Client: My target is the polymerase nucleotidyl transferase domain-containing protein from Arsenicibacter rosenii, possibly just one domain: MPYGAVVLPPETVSEVFVWNEQRQRLWDSYLCFKRKLRDLLLVDCRYWIDGSFSTKKDNPGDIDIVVLIPYEEFTKNIDQLKLLRRSVADVDCYFVETFPPEHPRYNIAKADELTWYYFFRTDRRKRLKGFIEINW

My starting antibody Fv is: VH: EVQLQQSGVELVRAGSSVKMSCKASGYTLTDFAMNWVKQRPGQGLEWIGYNDPYYGKIAYNEKFKGKTTLTVDKSSSTAYMQLRSLTSEDSAVYFCARALGRISPGVLGYWGQGTTLTVSS VL: DIQMTQIPSSLSASLGDRVSISCRASQDISKSLNWYQQKPDGTIKLLIYFARMLQSGVPSRFSGSGSGTDYSLTISNLEQEDIATYFCQQSFDDPFTFGGGTKLEIK

The predicted pose of the binder on its target:
């Protein structure tokens, strides 16, 4: 899929997108954030990475991520997730609550997910582009 | 279509209480946080608090703790804000506003038309 | 509390103009910055959320940008219906504070 989510293993993301010191710093900040989130939730989550980090720009200022979190973990941890959003510099994170298809709130949550999906797959000129999905 | 219909104009005495309503339609009231916002004449907007029935959380701006009680009635799809010990400082337009999504309760996606409160001495 | 400073407080422009409104937060708010429009009749609607995401039904001549502490709303190709007061607001941490507003008039 040249547009939408490109699913990559973490080592491929570092090989392709981490070509200088600034990008290494952002990648290290992301890894720090991911470790904190995994320690909090005790599960792996889906991550979407977008913004200038996912482009050819040499010196992106931050890394934009969406984390798709299963609803049970979200509900248990909502106050700590709020604190986590503030805890890692250079990481602009957004959380999306997910539900299994049989859950009554699946469609409402899926609408939120699709909003972020379409936002990440378009640039400021509304042209289609890709973004990175990492499944840990 | 999300719609929030607020109660009408309120004229009340200083020292009394008032309870304003915000009737929701087009969605399930308990799925999203309901926020309340104050606007005094010629002034900006001031966030009062929200009630999020899904997560069982109520948050208040510290300025309005003790002054304000936020409740919901699921059976009537109505959110309420009660203000007590009213003074002239409470004369304002009060808006209810539903959170846009479930994650950020402070993103005010849909707004009621406002209830005008006038507090007389 | 996070203070939101909005500039200018009022703005007069011609139809078809491009205008920008500035909003500064007293701390990094991680793009949790929203823009609202209040029409002269007092009604309010969301225009932009998370700094740059356009709310459904909002014309594409509205756009947002910014990160960290500094944000802006741009209205291109001004139309008569754009006469309103515009507010920024942070939704990063409660209390969710607003900027002081920008009254836009068409001359």

Where does it sit?

Consultant: On a mostly helical surface mixing hydrophobic residues, such as F74, I78 and W116, with charged ones, such as K82, R86, E97 and R105. All structures and binding outcomes here are computed, not measured in a laboratory. Numbering runs sequentially along each chain. Antibody residues are marked heavy or light; the rest are the target's.

Client: Does heavy G101→L show enhanced affinity over the start?

Consultant: Yes, predicted affinity is enhanced, making this candidate the incumbent. In CDR-H3, glycine grazes target D112 and leucine only grazes W116, which hardly explains the gain. Leucine may restrict the flexible loop. Nearby, heavy R102 loses its salt bridge to E97 and gains a hydrogen bond to the I108 backbone.

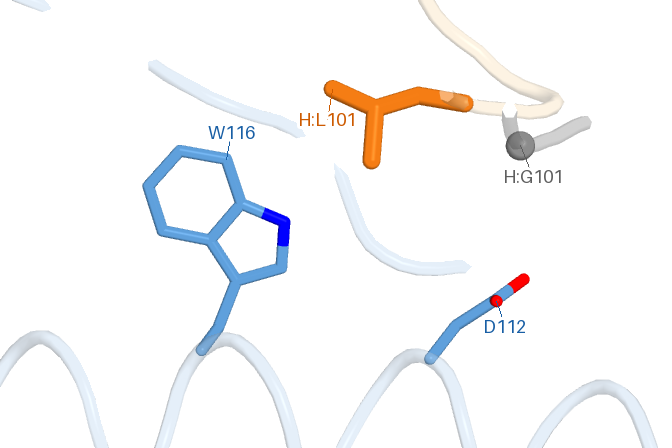
Heavy G101→L near target D112 and W116, with the old side chain gray, the new one orange and target residues blue. The close-ups each come from a single predicted structure, whose polar contacts are dashed; the text counts only contacts that most of the models share.

Client: Rate heavy Y55→L / light Y49→H: helps, hurts, or neutral?

Consultant: It hurts badly in the prediction, so the incumbent stays. Heavy Y55 in CDR-H2 lies against F74, I78 and E97 and hydrogen-bonds to E97; leucine cannot make that bond and merely brushes T75 and I78. In the framework, light Y49 rests on F119, while histidine finds no lasting contact. Either loss could be responsible.

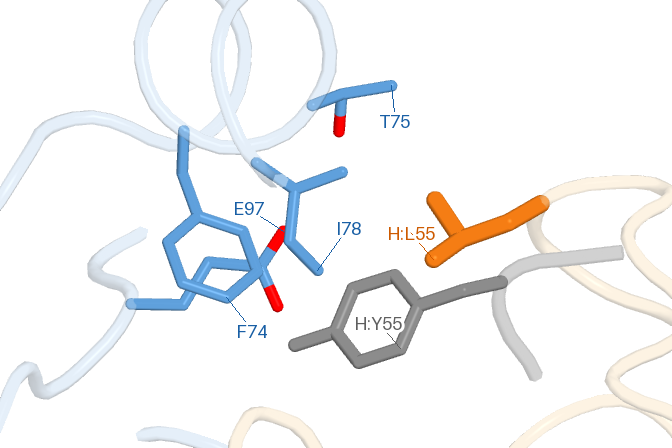
Heavy Y55→L beside target F74, T75, I78 and E97.

Client: Would you expect light D94→E to loosen the hold?

Consultant: No, the modelled hold is about the same, and we keep aspartate. Both acids at this CDR-L3 position form a salt bridge with K82, whose flexible side chain probably accommodates the extra length.

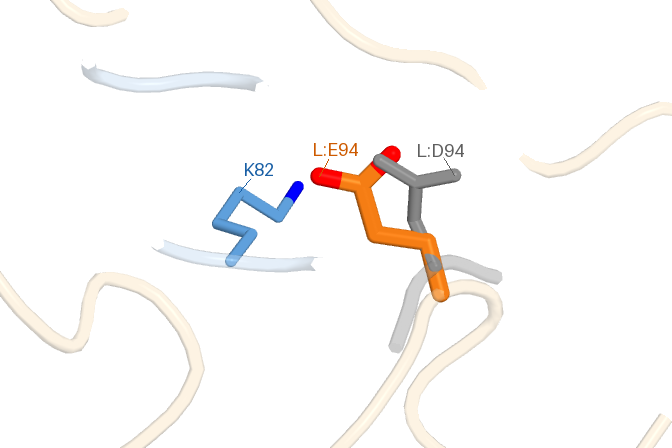
Light D94→E beside target K82.

Client: After heavy I103→K / light Y49→E, does it bind more or less avidly?

Consultant: Far less avidly, the prediction says, so both are dropped. Heavy I103 in CDR-H3 packs against F74 and F95, and light Y49 against F119. Putting charges beside these aromatic rings may be costly, but the model cannot place this candidate reliably, so its contacts are unknown.

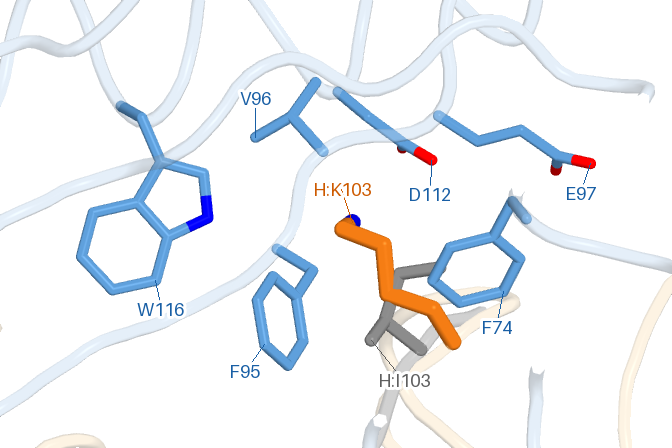
Heavy I103→K with target F74, F95, V96, E97, D112 and W116.

Client: Can you tell me whether heavy Y54→M / heavy R102→E improves or worsens binding?

Consultant: It greatly worsens predicted binding; the incumbent stands. Heavy Y54 in CDR-H2 leans on R105 and makes a backbone hydrogen bond with it. Heavy R102 touches I108 and forms a salt bridge with D112, which glutamate might repel. Again no trustworthy arrangement emerges, and the two mutations cannot be separated.

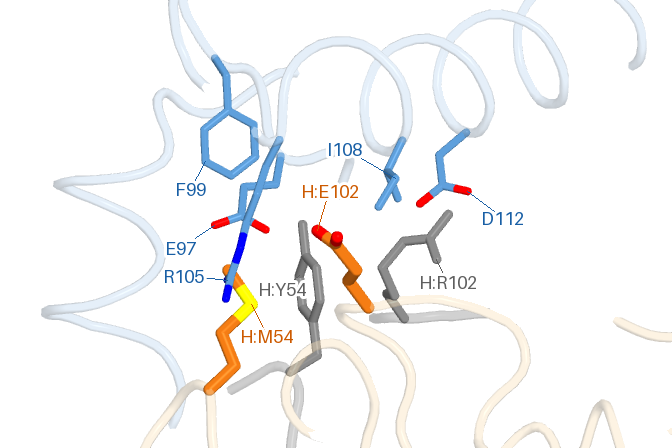
Heavy Y54→M / heavy R102→E with target E97, F99, R105, I108 and D112.

Client: If light F92→H goes in, what happens to binding?

Consultant: Computed binding decreases, so phenylalanine stays. In CDR-L3 it packs against both R85 and R86, whereas histidine reaches only R86, and the salt bridge from light D94 to K82 also disappears. The larger, nonpolar ring probably suits the long arginine side chains better.

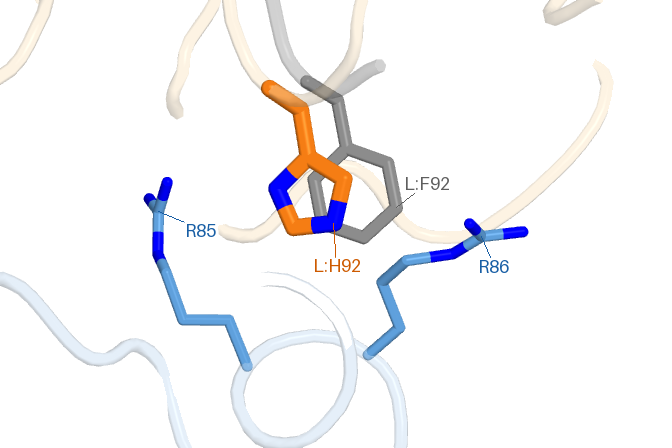
Light F92→H beside target R85 and R86.

Client: Does light F50→G show enhanced affinity over the incumbent?

Consultant: No, predicted affinity is diminished, and it is discarded. This CDR-L2 phenylalanine covers Y94 and W116, while glycine has no side chain to do so. Light M53 picks up contact with W116, apparently too little to replace the lost hydrophobic surface.

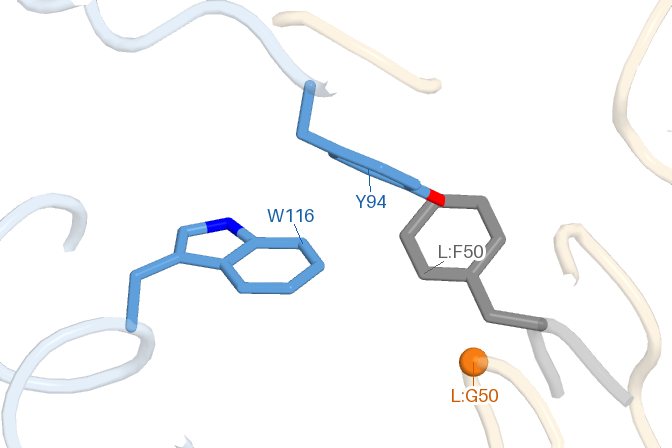
Light F50→G beside target Y94 and W116.

Client: How would you rate heavy Y55→H / heavy R102→S?

Consultant: It helps, by prediction, and both mutations join the incumbent. Histidine keeps tyrosine's packing on F74, I78 and E97 and its hydrogen bond to E97. Serine trades arginine's I108 contacts and D112 salt bridge for side-chain and backbone hydrogen bonds to D112. Meanwhile heavy F32 settles on I108 and heavy D31 regains a salt bridge to R105. A smaller residue may let the loops sit closer, though neither mutation can claim the credit alone.

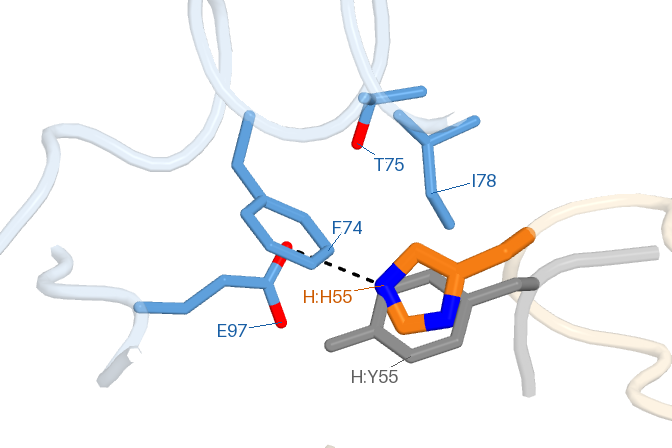
Heavy Y55→H beside target F74, T75, I78 and E97.

Client: Would heavy H55→Y / light S32→Q loosen the hold?

Consultant: No, the expected hold is essentially unchanged, as is the incumbent. Tyrosine makes the same contacts as histidine, suggesting either ring serves. In CDR-L1, glutamine gives up serine's hydrogen bond to R85 and lies against Y94 instead, possibly an even trade.

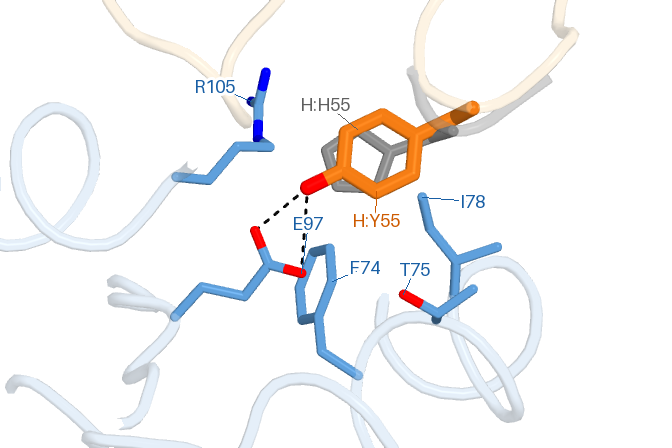
Heavy H55→Y with target F74, T75, I78, E97 and R105.

Client: With heavy L101→Y / light F92→H, is binding more or less avid?

Consultant: Less avid, the model suggests, so neither is kept. Tyrosine adds T115 to leucine's contact with D112, but heavy I103 loses its backbone hydrogen bond to D112. Light H92 keeps a backbone bond to R85 yet loses phenylalanine's packing on both arginines. That mutation is unfavorable alone too, so tyrosine need not be the cause.

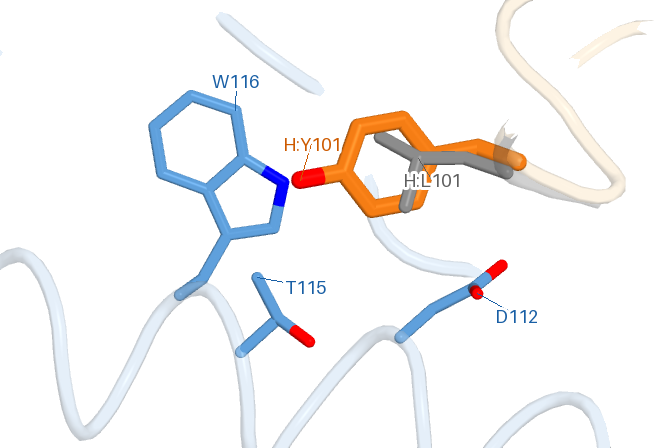
Heavy L101→Y near target D112, T115 and W116.

Client: Does heavy D31→N / heavy I103→E improve or worsen binding?

Consultant: Neither; it looks neutral in the prediction, and the incumbent remains. In CDR-H1, asparagine replaces the R105 salt bridge with a hydrogen bond. Glutamate keeps isoleucine's packing on F74 and E97 and adds a hydrogen bond to the E97 backbone, perhaps offsetting its closeness to the negative charges of E97 and D112. So heavy 103 can tolerate a charge, at least in this pairing.

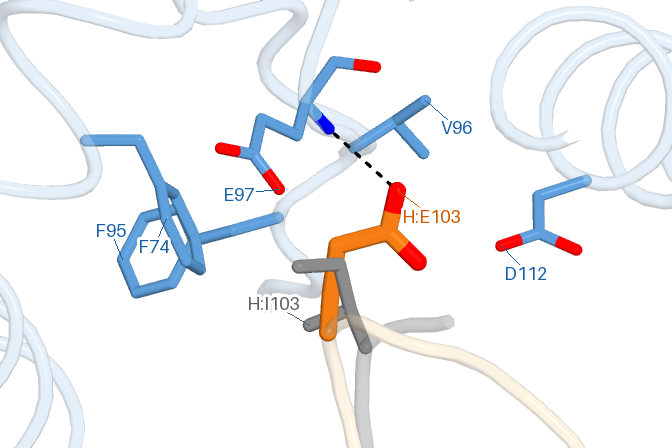
Heavy I103→E among target F74, F95, V96, E97 and D112.

Client: What happens to binding with heavy H55→Q?

Consultant: Predicted binding decreases, so histidine stays. Glutamine touches only I78, losing F74 and the hydrogen bond to E97. Polarity alone seems insufficient: a flat ring probably both fills the site and positions the bonding group.

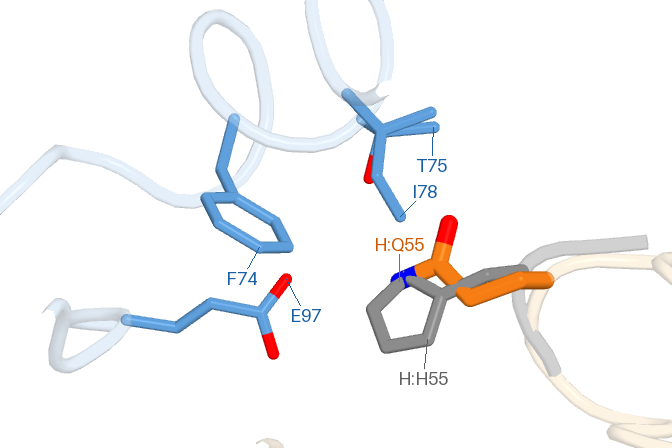
Heavy H55→Q beside target F74, T75, I78 and E97.

Client: Does heavy I103→V / light S32→L enhance affinity over the incumbent?

Consultant: Yes, modelled affinity is enhanced, and both carry forward. Valine preserves isoleucine's packing on F74 and E97 and its backbone bond to D112. Leucine exchanges serine's hydrogen bond to R85 for packing on Y94. Glutamine also reaches Y94, without a net gain in its pairing, so a nonpolar partner may suit that ring better, but valine could contribute too.

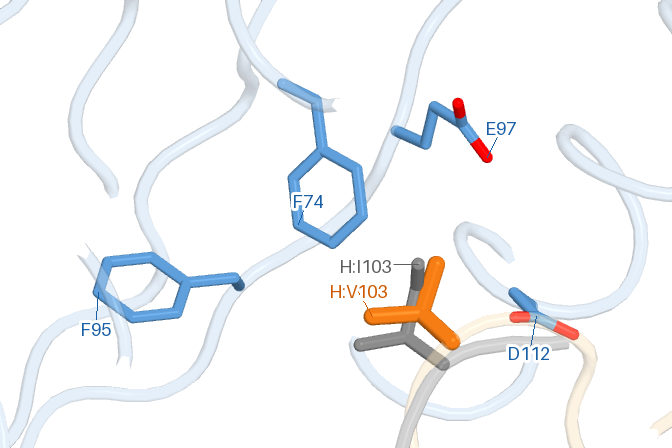
Heavy I103→V with target F74, F95, E97 and D112.

Client: And heavy D31→E: helpful, harmful or neutral?

Consultant: Neutral, as computed, so aspartate remains. Glutamate keeps the backbone hydrogen bond to R105 and the packing on I108 but loses the R105 salt bridge. Together with the asparagine candidate, this suggests the bridge adds little.

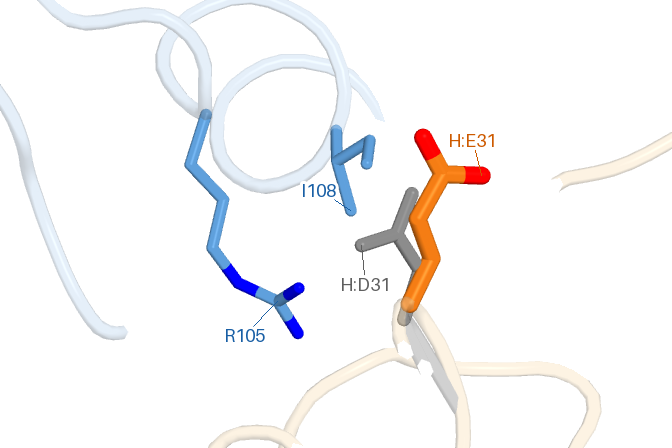
Heavy D31→E beside target R105 and I108.

Client: Should I expect light F50→L / light D93→S to loosen the hold?

Consultant: No, the predicted hold is comparable, and we keep the incumbent. Light F50 now rests on W116 and F119, and leucine covers both, so hydrophobic bulk may suffice there. In CDR-L3, serine replaces aspartate's packing and salt bridge with a hydrogen bond to the same partner, R86.

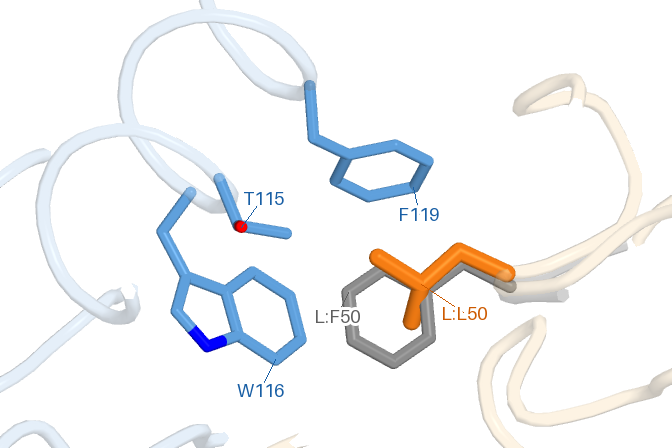
Light F50→L with target T115, W116 and F119.

Client: After heavy L101→G / heavy S102→W, does it bind more or less avidly?

Consultant: Much less avidly, by prediction, so both are rejected. Glycine loses leucine's packing on D112 and T115, only skimming D112. Tryptophan loses serine's side-chain bond to D112, but hydrogen-bonds to E97 and presses against E97, F99, R105, I108 and D112. More contact need not mean a better fit: the ring may crowd the site while glycine slackens the loop.

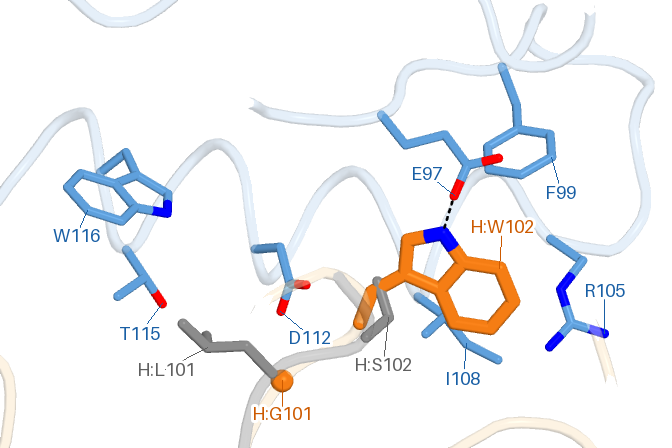
Heavy L101→G / heavy S102→W with target E97, F99, R105, I108, D112, T115 and W116.

Client: Which design comes out best overall?

Consultant: The one carrying heavy Y55→H / heavy G101→L / heavy R102→S / heavy I103→V / light S32→L. It is predicted to bind far better than the start, with a confidently modelled interface: VH: EVQLQQSGVELVRAGSSVKMSCKASGYTLTDFAMNWVKQRPGQGLEWIGYNDPYHGKIAYNEKFKGKTTLTVDKSSSTAYMQLRSLTSEDSAVYFCARALLSVSPGVLGYWGQGTTLTVSS VL: DIQMTQIPSSLSASLGDRVSISCRASQDISKLLNWYQQKPDGTIKLLIYFARMLQSGVPSRFSGSGSGTDYSLTISNLEQEDIATYFCQQSFDDPFTFGGGTKLEIK

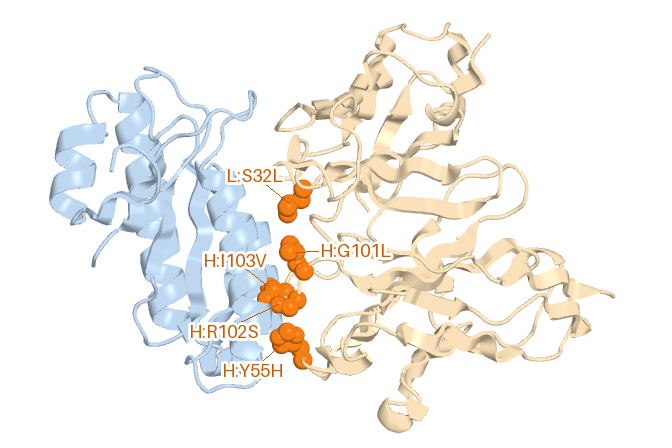
The final complex, with the target pale blue, the binder pale orange and side chains that differ from the start as orange spheres.

Client: What does this target want from a binder?

Consultant: On the heavy chain, the predictions favor a hydrogen-bonding ring, histidine or tyrosine, at 55 against F74, I78 and E97. In CDR-H3 they favor leucine at 101, with serine at 102 and valine at 103 bonding to D112, though those two each arrive with another mutation.

On the light chain, they favor hydrophobic side chains: leucine at 32 on Y94, phenylalanine or leucine at 50 on W116 and F119, and phenylalanine at 92 on R85. The acids at heavy 31 and light 93 seem replaceable by small polar residues, and either acid serves at light 94.

They disfavor glutamine at heavy 55, histidine at light 92, and glycine at light 50 or heavy 101. With less certainty, since these appear only in pairs, they also argue against methionine at heavy 54, leucine at heavy 55, glutamate or tryptophan at heavy 102, lysine at heavy 103, and histidine or glutamate in place of light Y49.